# Designing an antibody against a Burkholderia DUF6900 protein

The target is the DUF6900 domain-containing protein from the Burkholderia cepacia complex.

Target sequence: MTTKMTRMTRQRYDEIIENTARQVLRVETLDVRGSVELDYHWLSVTQIRDALEAAYHDGSHYQWEPKPTGRYKGGG

Starting antibody Fv, with heavy (HC) and light (LC) chains each numbered sequentially: VH: QVQLQESGAEVMKPGASVKISCKATGYTSTNNFLEWVKQRPGHGLEWIGEIEIEEGDTYYNEKFKGKATFTADTSSNTAYMQLSSLTSEDSAVYYCARRFNFEDYWGQGTTLTVSS VL: DIELTQSPATLSVTPGDSVSLSCRASQSVTLFLHWYQQKSHESPRLLIKYRSQSMSGIPSRFSGSGSGTDFTLSINSVETEDFGMYFCQQTLSYPYTFGGGTKLEIK

Predicted starting complex, target first:
């Protein structure tokens, strides 16, 4: 059975991105704070890859628009 | 402080149905997925599936389709799992959990015993 | 379904020993492999998310490594509180299968 995927919202999107930055990159926030010390970080390519993959995977639970039910063409 | 409180232990006869609840308190995330996990005595863990509580979207392990049905009451932030046509194979501890993203919240477990 | 095979089934050790627990996936799960601890009569607790990311409050003696199909949970200098069951889980694709577990017990 095809089921509707949950809608992505800006709030859900931002929460996933910020939590991933905090937990994987060890970055307090992705907001620009206006100084080199606060806005620039030394990161390995492994940290960067892991963060991008984690955020992408978590985001894949959602879609920006609802998927058609049963592809709406006769599914249920 | 986030807490998941499950309903109490159940003793049921084969063929019956049971509904286990999981109420969340203190939860503030907009990512509102709740999972159900089965653990038989002396066995590992089995993922039953999950429900997104706000919109009601459900995702089942194919092994449990027809056995488990998820519902939710958004106003009380409570998820439910109904198990139907109970057999002795359904005797287990059942956990609800919120583990989306970097969350790790588990209910205390609900023991289900199915015996004649 | 992606099958996860944990080995050994049981590890008997003395406090202070260092150990490694293995989890092998039947196909690549990339980094989407997680480690849980479960003590007797308790709910599981997530130790390591996404292969190697330690959860908040987890002692530094726990670490995760590996990739693809072969994953390791390492415990440096086992403490008495560490005895219990350890499970791996994959979340690359539904169903989110668990390994069969490794029991860590006192020798």
């Amino acid at each position: 059975m095809t089921t509707k995927m949950t809608r992505m919202t800006r709030q859900r999107y931002d929460e996933i991105i910020e939590n991933t930055a905090r937990q994987v990159l060890r970055v307090e926030t992705l907001d620009v704070r206006g100084s080199v010390e606060l806005d620039y970080h030394w990161l390995s390519v492994t940290q960067i890859r892991d963060a991008l993959e984690a955020a992408y995977h978590d985001g894949s639970h959602y879609q920006w628009e609802p998927k058609p039910t049963g592809r709406y063409k006769g599914g249920g | 402080q986030v807490q998941l409180q499950e309903s109490g232990a159940e003793v049921m006869k084969p063929g019956a149905s049971v509904k286990i609840s999981c109420k969340a308190t203190g939860y503030t995330s907009t990512n509102n997925f709740l999972e159900w996990v089965k653990q038989r005595p002396g066995h590992g863990l089995e993922w039953i599936g999950e429900i997104e509580i706000e919109e009601g979207d459900t995702y089942y392990n194919e092994k449990f389709k027809g056995k488990a049905t998820f519902t939710a009451d958004t106003s009380s932030n409570t998820a439910y799992m109904q198990l139907s046509s109970l057999t002795s194979e359904d005797s287990a501890v059942y956990y609800c959990a919120r583990r989306f993203n970097f969350e790790d919240y588990w209910g205390q477990g609900t023991t289900l015993t199915v015996s004649s | 379904d992606i099958e996860l095979t944990q080995s050994p089934a049981t590890l008997s050790v003395t406090p202070g020993d260092s150990v490694s627990l293995s989890c092998r996936a039947s196909q690549s799960v990339t980094l989407f492999l997680h480690w849980y601890q479960q003590k007797s009569h308790e709910s599981p607790r997530l130790l390591i998310k996404y292969r190697s990311q330690s959860m908040s409050g987890i002692p530094s003696r726990f670490s995760g490594s590996g990739s693809g199909t072969d994953f390791t949970l390492s415990i440096n200098s086992v403490e008495t509180e560490d005895f219990g069951m350890y499970f791996c889980q994959q979340t690359l694709s539904y169903p989110y299968t668990f390994g069969g577990g490794t029991k860590l017990e006192i020798k």

Nothing here is measured in a lab: all structures and outcomes are computed predictions.

## The heavy-chain loops and their light-chain neighbours

Is HC Asn101Gln, in CDR-H3, predicted to be beneficial, detrimental or neutral? Beneficial. The asparagine hydrogen-bonds to target Asn19 and Asp58. Glutamine keeps those bonds, adds others to target Thr20 and the Ile16 backbone, and rests against Ile16 and Asp58. Its extra methylene may give the amide useful reach in this setting. The variant becomes the parent sequence, the best design so far, on which the next step builds.

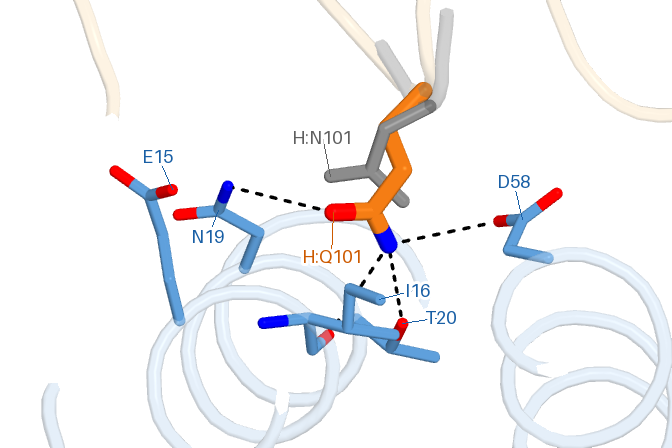
HC Asn101Gln is shown with the old side chain gray, the new one orange, and target Glu15, Ile16, Asn19, Thr20 and Asp58 blue. The close-ups each come from a single predicted structure, whose polar contacts are dashed; the text follows the consensus of the predictions, so the two can differ.

Is the antibody predicted to bind better with HC Glu55Gln + LC Leu31Gly + LC Phe32Glu + LC Arg51Ser? No, far worse. In the parent sequence, HC Glu55 forms salt bridges with target Arg7 and Arg12, as LC Arg51 does with target Asp50. LC Leu31 and Phe32 cover the target helix from Asp50 to His57. The variant cannot be placed reliably. Removing charge pairs and nonpolar surface together is a plausible cause, but no single edit can be blamed.

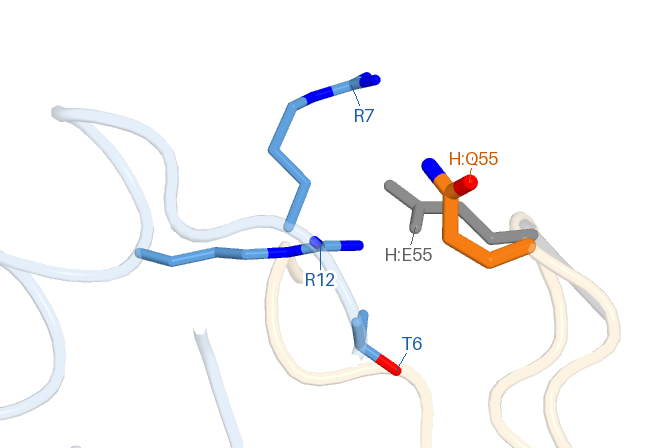
HC Glu55Gln is shown near target Thr6, Arg7 and Arg12, with the variant laid onto the earlier design's pose.

If HC Asp57Asn is made in CDR-H2, does predicted binding suffer? No, it actually improves. The aspartate forms a salt bridge with target Lys4 and a hydrogen bond with Thr6. Neutral asparagine keeps the Thr6 bond and bonds to the Lys4 backbone instead. Elsewhere, HC Asn31 settles against target Tyr62, while HC Glu55 loses its bridge to target Arg12. These mixed changes do not clearly explain the gain. The edit is kept.

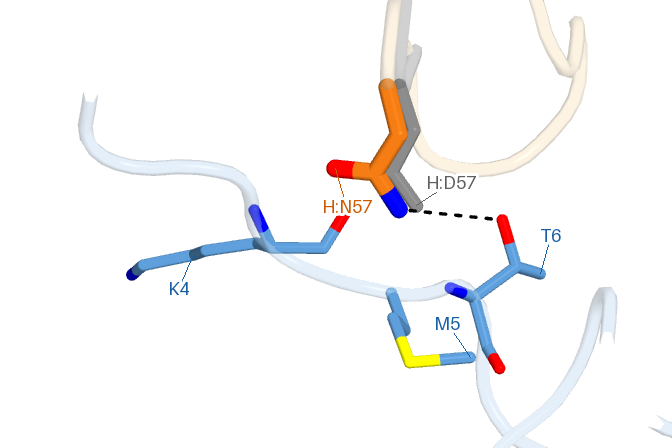
HC Asp57Asn is shown with target Lys4, Met5 and Thr6.

Does HC Phe102Asn, in CDR-H3, come out as beneficial, detrimental or neutral in the prediction? Detrimental. The phenylalanine ring lies across target Asn19, Gln23 and Val24, whereas asparagine only grazes Asn19 and Gln23. LC Tyr50 picks up contact with Val24, but HC Asn31 loses its close fit to target Tyr62. This helix face seems to prefer a large nonpolar partner.

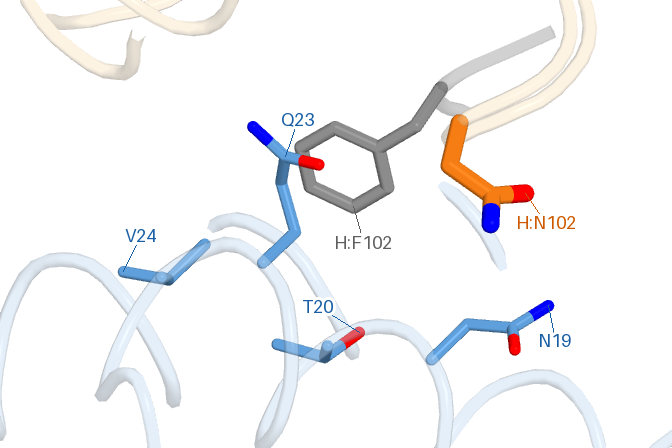
HC Phe102Asn is shown with target Asn19, Thr20, Gln23 and Val24.

Does modelled binding improve with HC Glu54Arg + HC Phe100Val + LC Phe32Leu + LC Tyr96Trp? No, it is far worse, and no dependable complex emerges. In the parent sequence, HC Glu54 pairs with target Arg12, which an arginine might repel. HC Phe100 nestles among target Ile16, Asp58, His61 and Tyr62, a space valine probably underfills. LC Phe32 meets target Ala54 and His57, and LC Tyr96 hydrogen-bonds to target His61. The edits' separate costs are unknown.

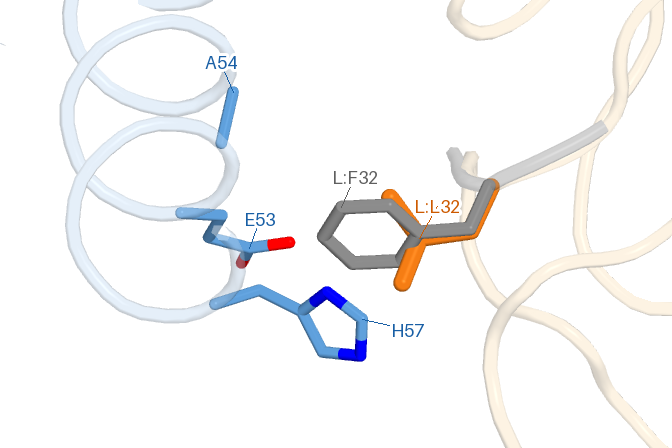
LC Phe32Leu is shown near target Glu53, Ala54 and His57, with the variant laid onto the earlier design's pose.

Would predicted binding suffer with LC Arg51Pro, in CDR-L2? Yes, severely. The arginine forms a salt bridge with target Asp50, and the proline variant has no trustworthy placement. Proline both removes the charge and constrains the backbone, so the loss could reflect the missing bridge, a distorted loop or both.

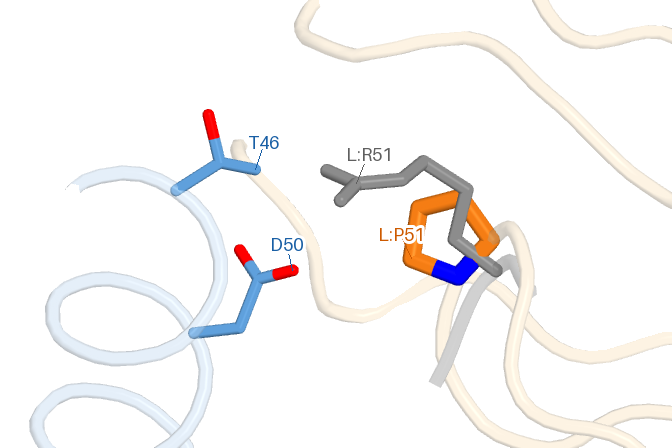
LC Arg51Pro is shown with target Thr46 and Asp50.

## CDR-H1 and CDR-H2 around target Arg12

Which word fits the predicted effect of HC Asn32Pro: beneficial, detrimental or neutral? Detrimental. The asparagine only brushes target Tyr62, while proline sits against both Arg12 and Tyr62. However, HC Thr30 loses a backbone hydrogen bond with target Glu15, HC Asn31 its packing with Tyr62, and HC Glu52 its bridge to Arg12. Proline may reshape CDR-H1, gaining contact at its neighbours' expense.

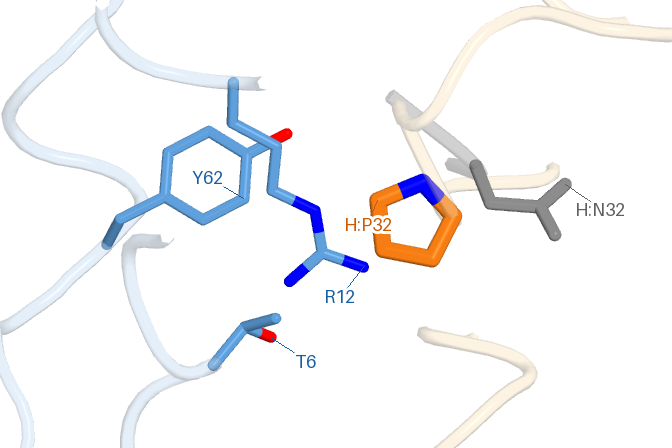
HC Asn32Pro is shown with target Thr6, Arg12 and Tyr62.

Is the target expected to be bound better with HC Glu55Asp? No, worse. Glutamate lies against target Thr6 and hydrogen-bonds to the Arg7 backbone. Aspartate bonds to Thr6 instead, and HC Asn31 again loses its packing with target Tyr62. Since the charge is unchanged, the shorter reach is the likely problem.

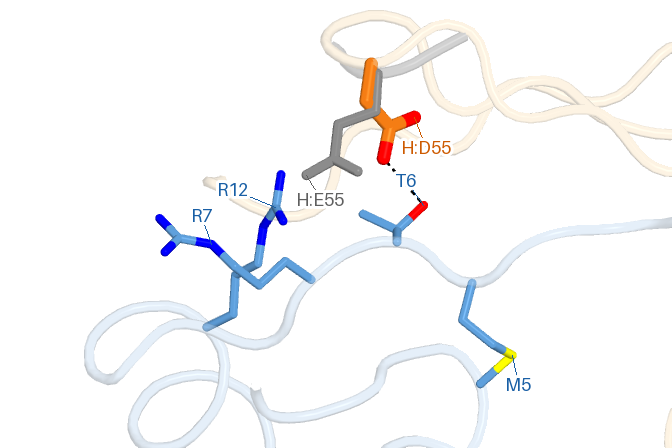
HC Glu55Asp is shown with target Met5, Thr6, Arg7 and Arg12.

If HC Asn31Tyr + LC Gln53Thr are made, does computed binding suffer? No, it improves. HC Asn31 hydrogen-bonds to target Glu15 and Tyr62. Tyrosine lays its ring against Glu15, Ile16 and Tyr62 and bonds to target Asn19, while HC Thr30 and Asn32 also gain contacts. In exchange, HC Gln101 loses its bonds to Ile16 and Asn19, and HC Glu52 its bridge to target Arg12.

LC Gln53 leans on target Val24, whereas threonine only skims Gln23 and Val24. The new ring looks the likelier source of the gain, but this step does not isolate it. Both edits enter the parent sequence.

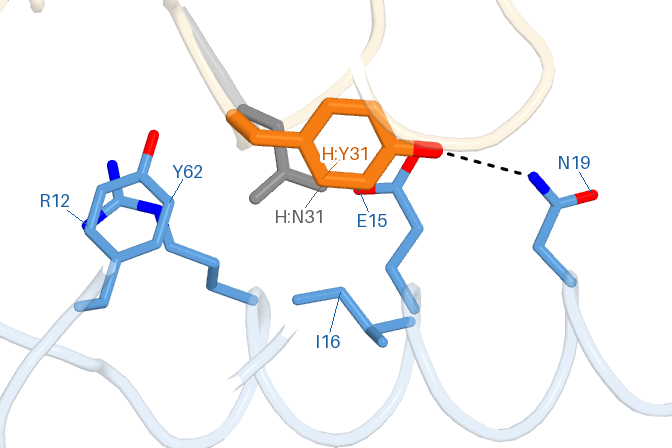
HC Asn31Tyr is shown with target Arg12, Glu15, Ile16, Asn19 and Tyr62.

## The rim and the aromatic centre

Is the modelled effect of LC Ser54Val, in CDR-L2, beneficial, detrimental or neutral? Neutral. Serine has only glancing contact with target Arg26, while valine forms a backbone hydrogen bond with it. That bond at the rim apparently adds little, and the parent sequence stays as it is.

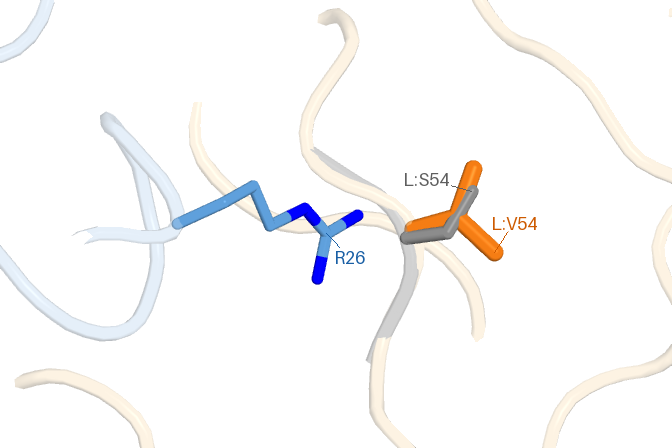
LC Ser54Val is shown with target Arg26.

Does predicted binding get better with HC Phe33Leu + HC Tyr59Arg + HC Phe102Ile + LC Leu31Phe? No, it gets far worse. In the parent sequence, HC Phe33 meets target His61 and Tyr62, HC Tyr59 meets target Thr3 and the Lys4 backbone, and HC Phe102 covers target Asn19, Thr20, Gln23 and Val24. Those rings are removed, and a new one replaces LC Leu31 beside target Asp50 and Glu53. A poorer shape match is plausible, but the variant's position is too uncertain to show what fails.

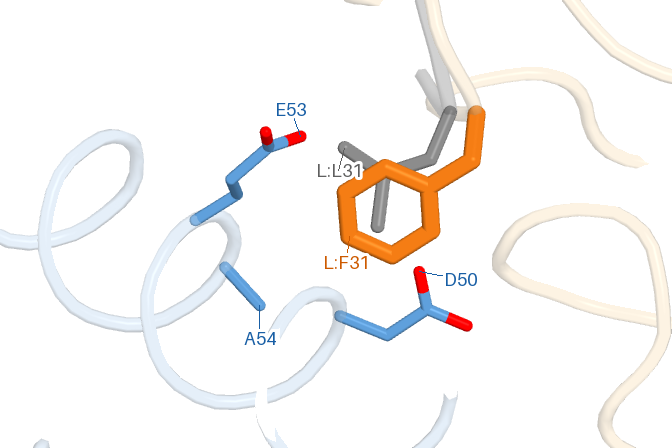
LC Leu31Phe is shown with target Asp50, Glu53 and Ala54.

Would HC Asn32Arg weaken predicted binding? Yes, it would. The asparagine has a backbone hydrogen bond with target Tyr62, whereas arginine scarcely meets Tyr62 or Arg12. HC Glu52 also loses its hold on Tyr62, although HC Gln101 regains its bond to the target Ile16 backbone. A long, positive side chain may be poorly suited to a site beside Arg12.

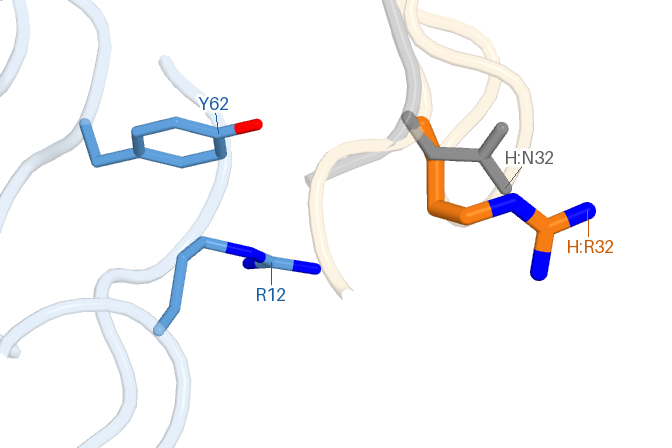
HC Asn32Arg is shown with target Arg12 and Tyr62.

How does the prediction class HC Glu54Leu + HC Phe102Ala: beneficial, detrimental or neutral? Strongly detrimental. HC Glu54 here bridges to target Arg7 and Arg12, which uncharged leucine cannot do. Alanine reduces the broad footprint of HC Phe102 to faint contact with target Asn19 and Gln23. HC Glu52 regains its bridge to Arg12, but HC Tyr31 and Asn32 lose contacts with target Tyr62. The result agrees with the earlier loss of the HC Phe102 ring, though both edits may contribute.

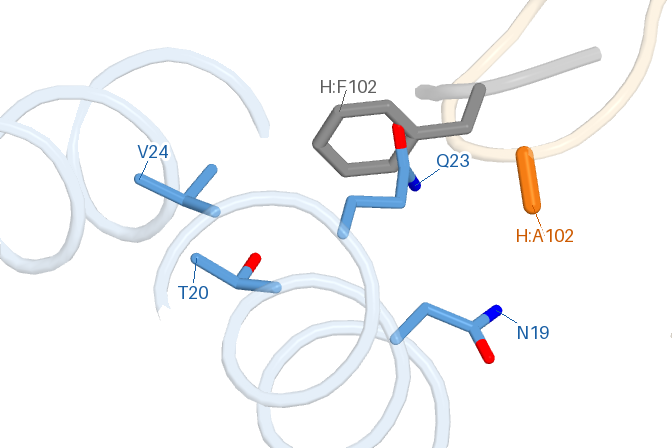
HC Phe102Ala is shown with target Asn19, Thr20, Gln23 and Val24.

## CDR-L1 and the loops across the interface

Is the antibody expected to bind better with LC Phe32Ile? No, about the same. Phenylalanine contacts target Ala54 and His57, and isoleucine keeps only His57. Elsewhere, HC Gln101 and LC Thr53 gain contacts while HC Asn32 and Glu52 lose theirs with target Tyr62. A ring seems dispensable here, but the parent sequence is unchanged.

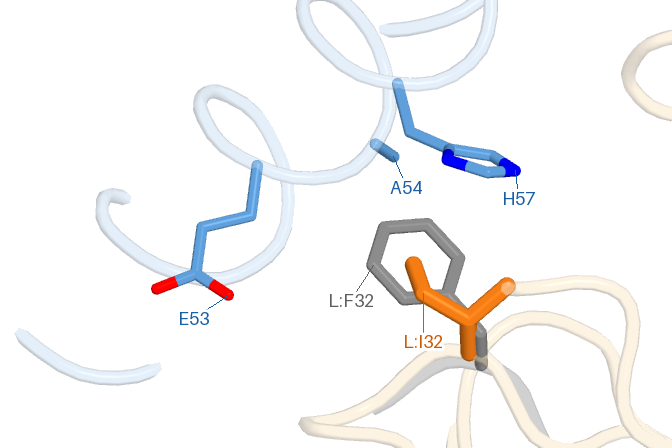
LC Phe32Ile is shown with target Glu53, Ala54 and His57.

If LC Leu31Ile is made, does modelled binding suffer? No, it holds steady. Both isomers rest against target Asp50 and Glu53, and LC Phe32 gains contact with Glu53. The site appears to accept either branching pattern in a medium-sized nonpolar side chain. This step also leaves the parent sequence in place.

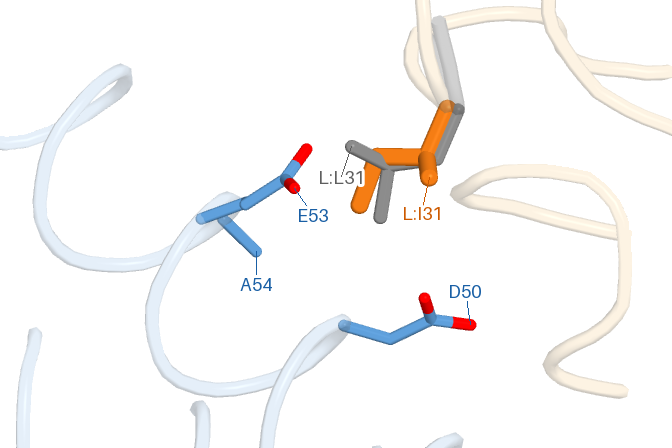
LC Leu31Ile is shown with target Asp50, Glu53 and Ala54.

Is HC Tyr31Phe + LC Leu31Ile + LC Phe32Ile + LC Ser54Val predicted to be beneficial, detrimental or neutral? Beneficial. Lacking the hydroxyl, HC Phe31 gives up the bond to target Asn19, but it stays against Glu15, Ile16 and Tyr62 and adds Arg12. HC Gln101 recovers its bonds to Asn19 and the Ile16 backbone, suggesting that the hydroxyl competes with it. HC Glu52 trades hydrogen bonds to target Thr6 and Tyr62 for the Arg12 bridge.

The LC edits make the same contacts as they do singly, when each is neutral. That points toward HC Tyr31Phe, but it is never tried alone, and the gain may need the combination. All four edits are carried forward.

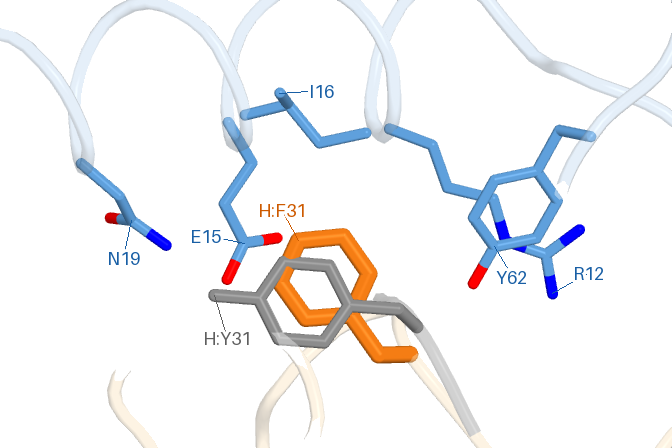
HC Tyr31Phe is shown with target Arg12, Glu15, Ile16, Asn19 and Tyr62.

Does computed binding improve with HC Gln101Asn, which restores the starting residue? No, it stays about the same. Asparagine keeps the bonds to target Asn19 and Asp58 but loses glutamine's contacts with Ile16 and Thr20, and HC Glu103 comes near the like-charged target Glu15. The contacts do not explain why this costs so little. Glutamine's earlier advantage may depend on the surrounding residues. It remains in the parent sequence.

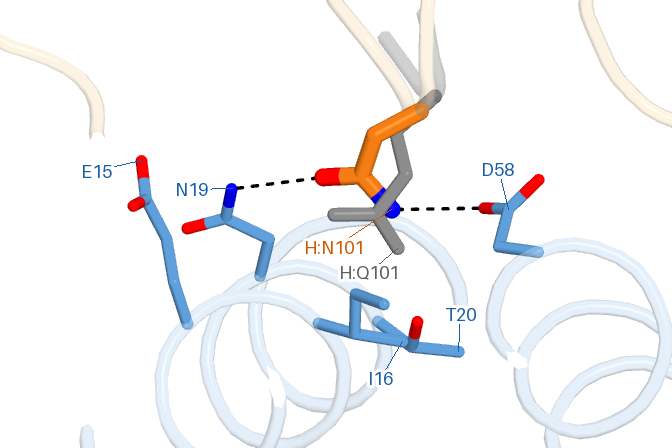
HC Gln101Asn is shown with target Glu15, Ile16, Asn19, Thr20 and Asp58.

Would predicted binding suffer with HC Asn57Tyr + LC Tyr96Asp? Yes, it would. HC Tyr57 spreads along target Lys4, Met5 and Thr6 but lacks the asparagine's hydrogen bond to Thr6. In CDR-L3, LC Tyr96 bonds to target His61, while the shorter aspartate finds no lasting partner. Either lost bond could matter, as could the added charge, and neither edit is kept.

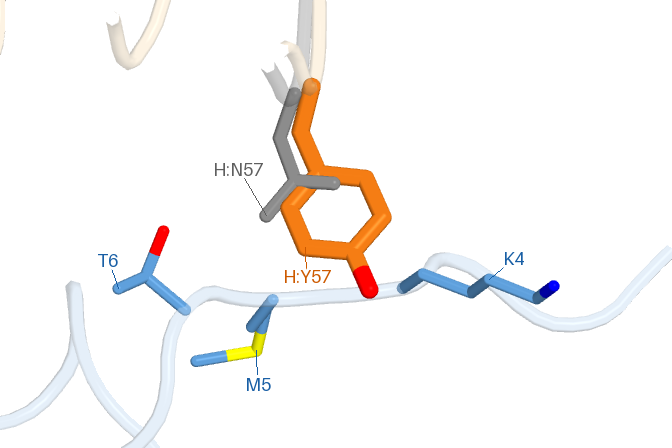
HC Asn57Tyr is shown with target Lys4, Met5 and Thr6.

## The whole interface

The best design carries HC Asn31Phe + HC Asp57Asn + HC Asn101Gln + LC Leu31Ile + LC Phe32Ile + LC Gln53Thr + LC Ser54Val. It is predicted to bind far better than the starting antibody, with a confidently modelled interface.

Final sequence: VH: QVQLQESGAEVMKPGASVKISCKATGYTSTFNFLEWVKQRPGHGLEWIGEIEIEEGNTYYNEKFKGKATFTADTSSNTAYMQLSSLTSEDSAVYYCARRFQFEDYWGQGTTLTVSS VL: DIELTQSPATLSVTPGDSVSLSCRASQSVTIILHWYQQKSHESPRLLIKYRSTVMSGIPSRFSGSGSGTDFTLSINSVETEDFGMYFCQQTLSYPYTFGGGTKLEIK

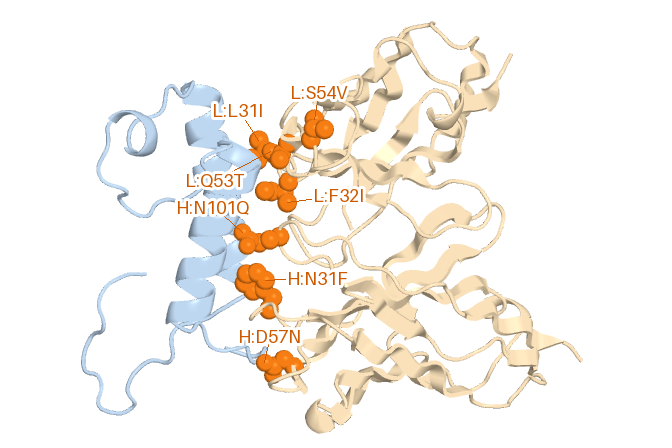
The final complex is shown with the target pale blue, the antibody pale orange and the side chains that differ from the start as orange spheres.

The predictions favor an aromatic centre. HC Phe31, Phe33 and Phe100 surround target Tyr62, and HC Phe102 covers the target helix from Asn19 to Val24. Of these rings, only HC Phe102 is tested alone. Among them, an amide at HC 101 links target Asn19 and Asp58, and either glutamine or asparagine serves in the final setting.

Around that centre, they favor complementary charges: HC Glu52 and Glu54 facing target Arg12, and LC Arg51 facing target Asp50. The target's N-terminal loop is best met by glutamate's reach at HC 55 and a neutral asparagine at HC 57, so not every possible salt bridge is worth keeping. Nonpolar side chains suit LC 31 and 32, with some freedom of shape, and LC Tyr96 supplies a hydrogen bond to target His61.

The predictions argue against proline at HC 32 or LC 51, arginine at HC 32, a shorter acid at HC 55 and a small residue at HC 102. They also strongly disfavor stripping several rings or charge pairs at once.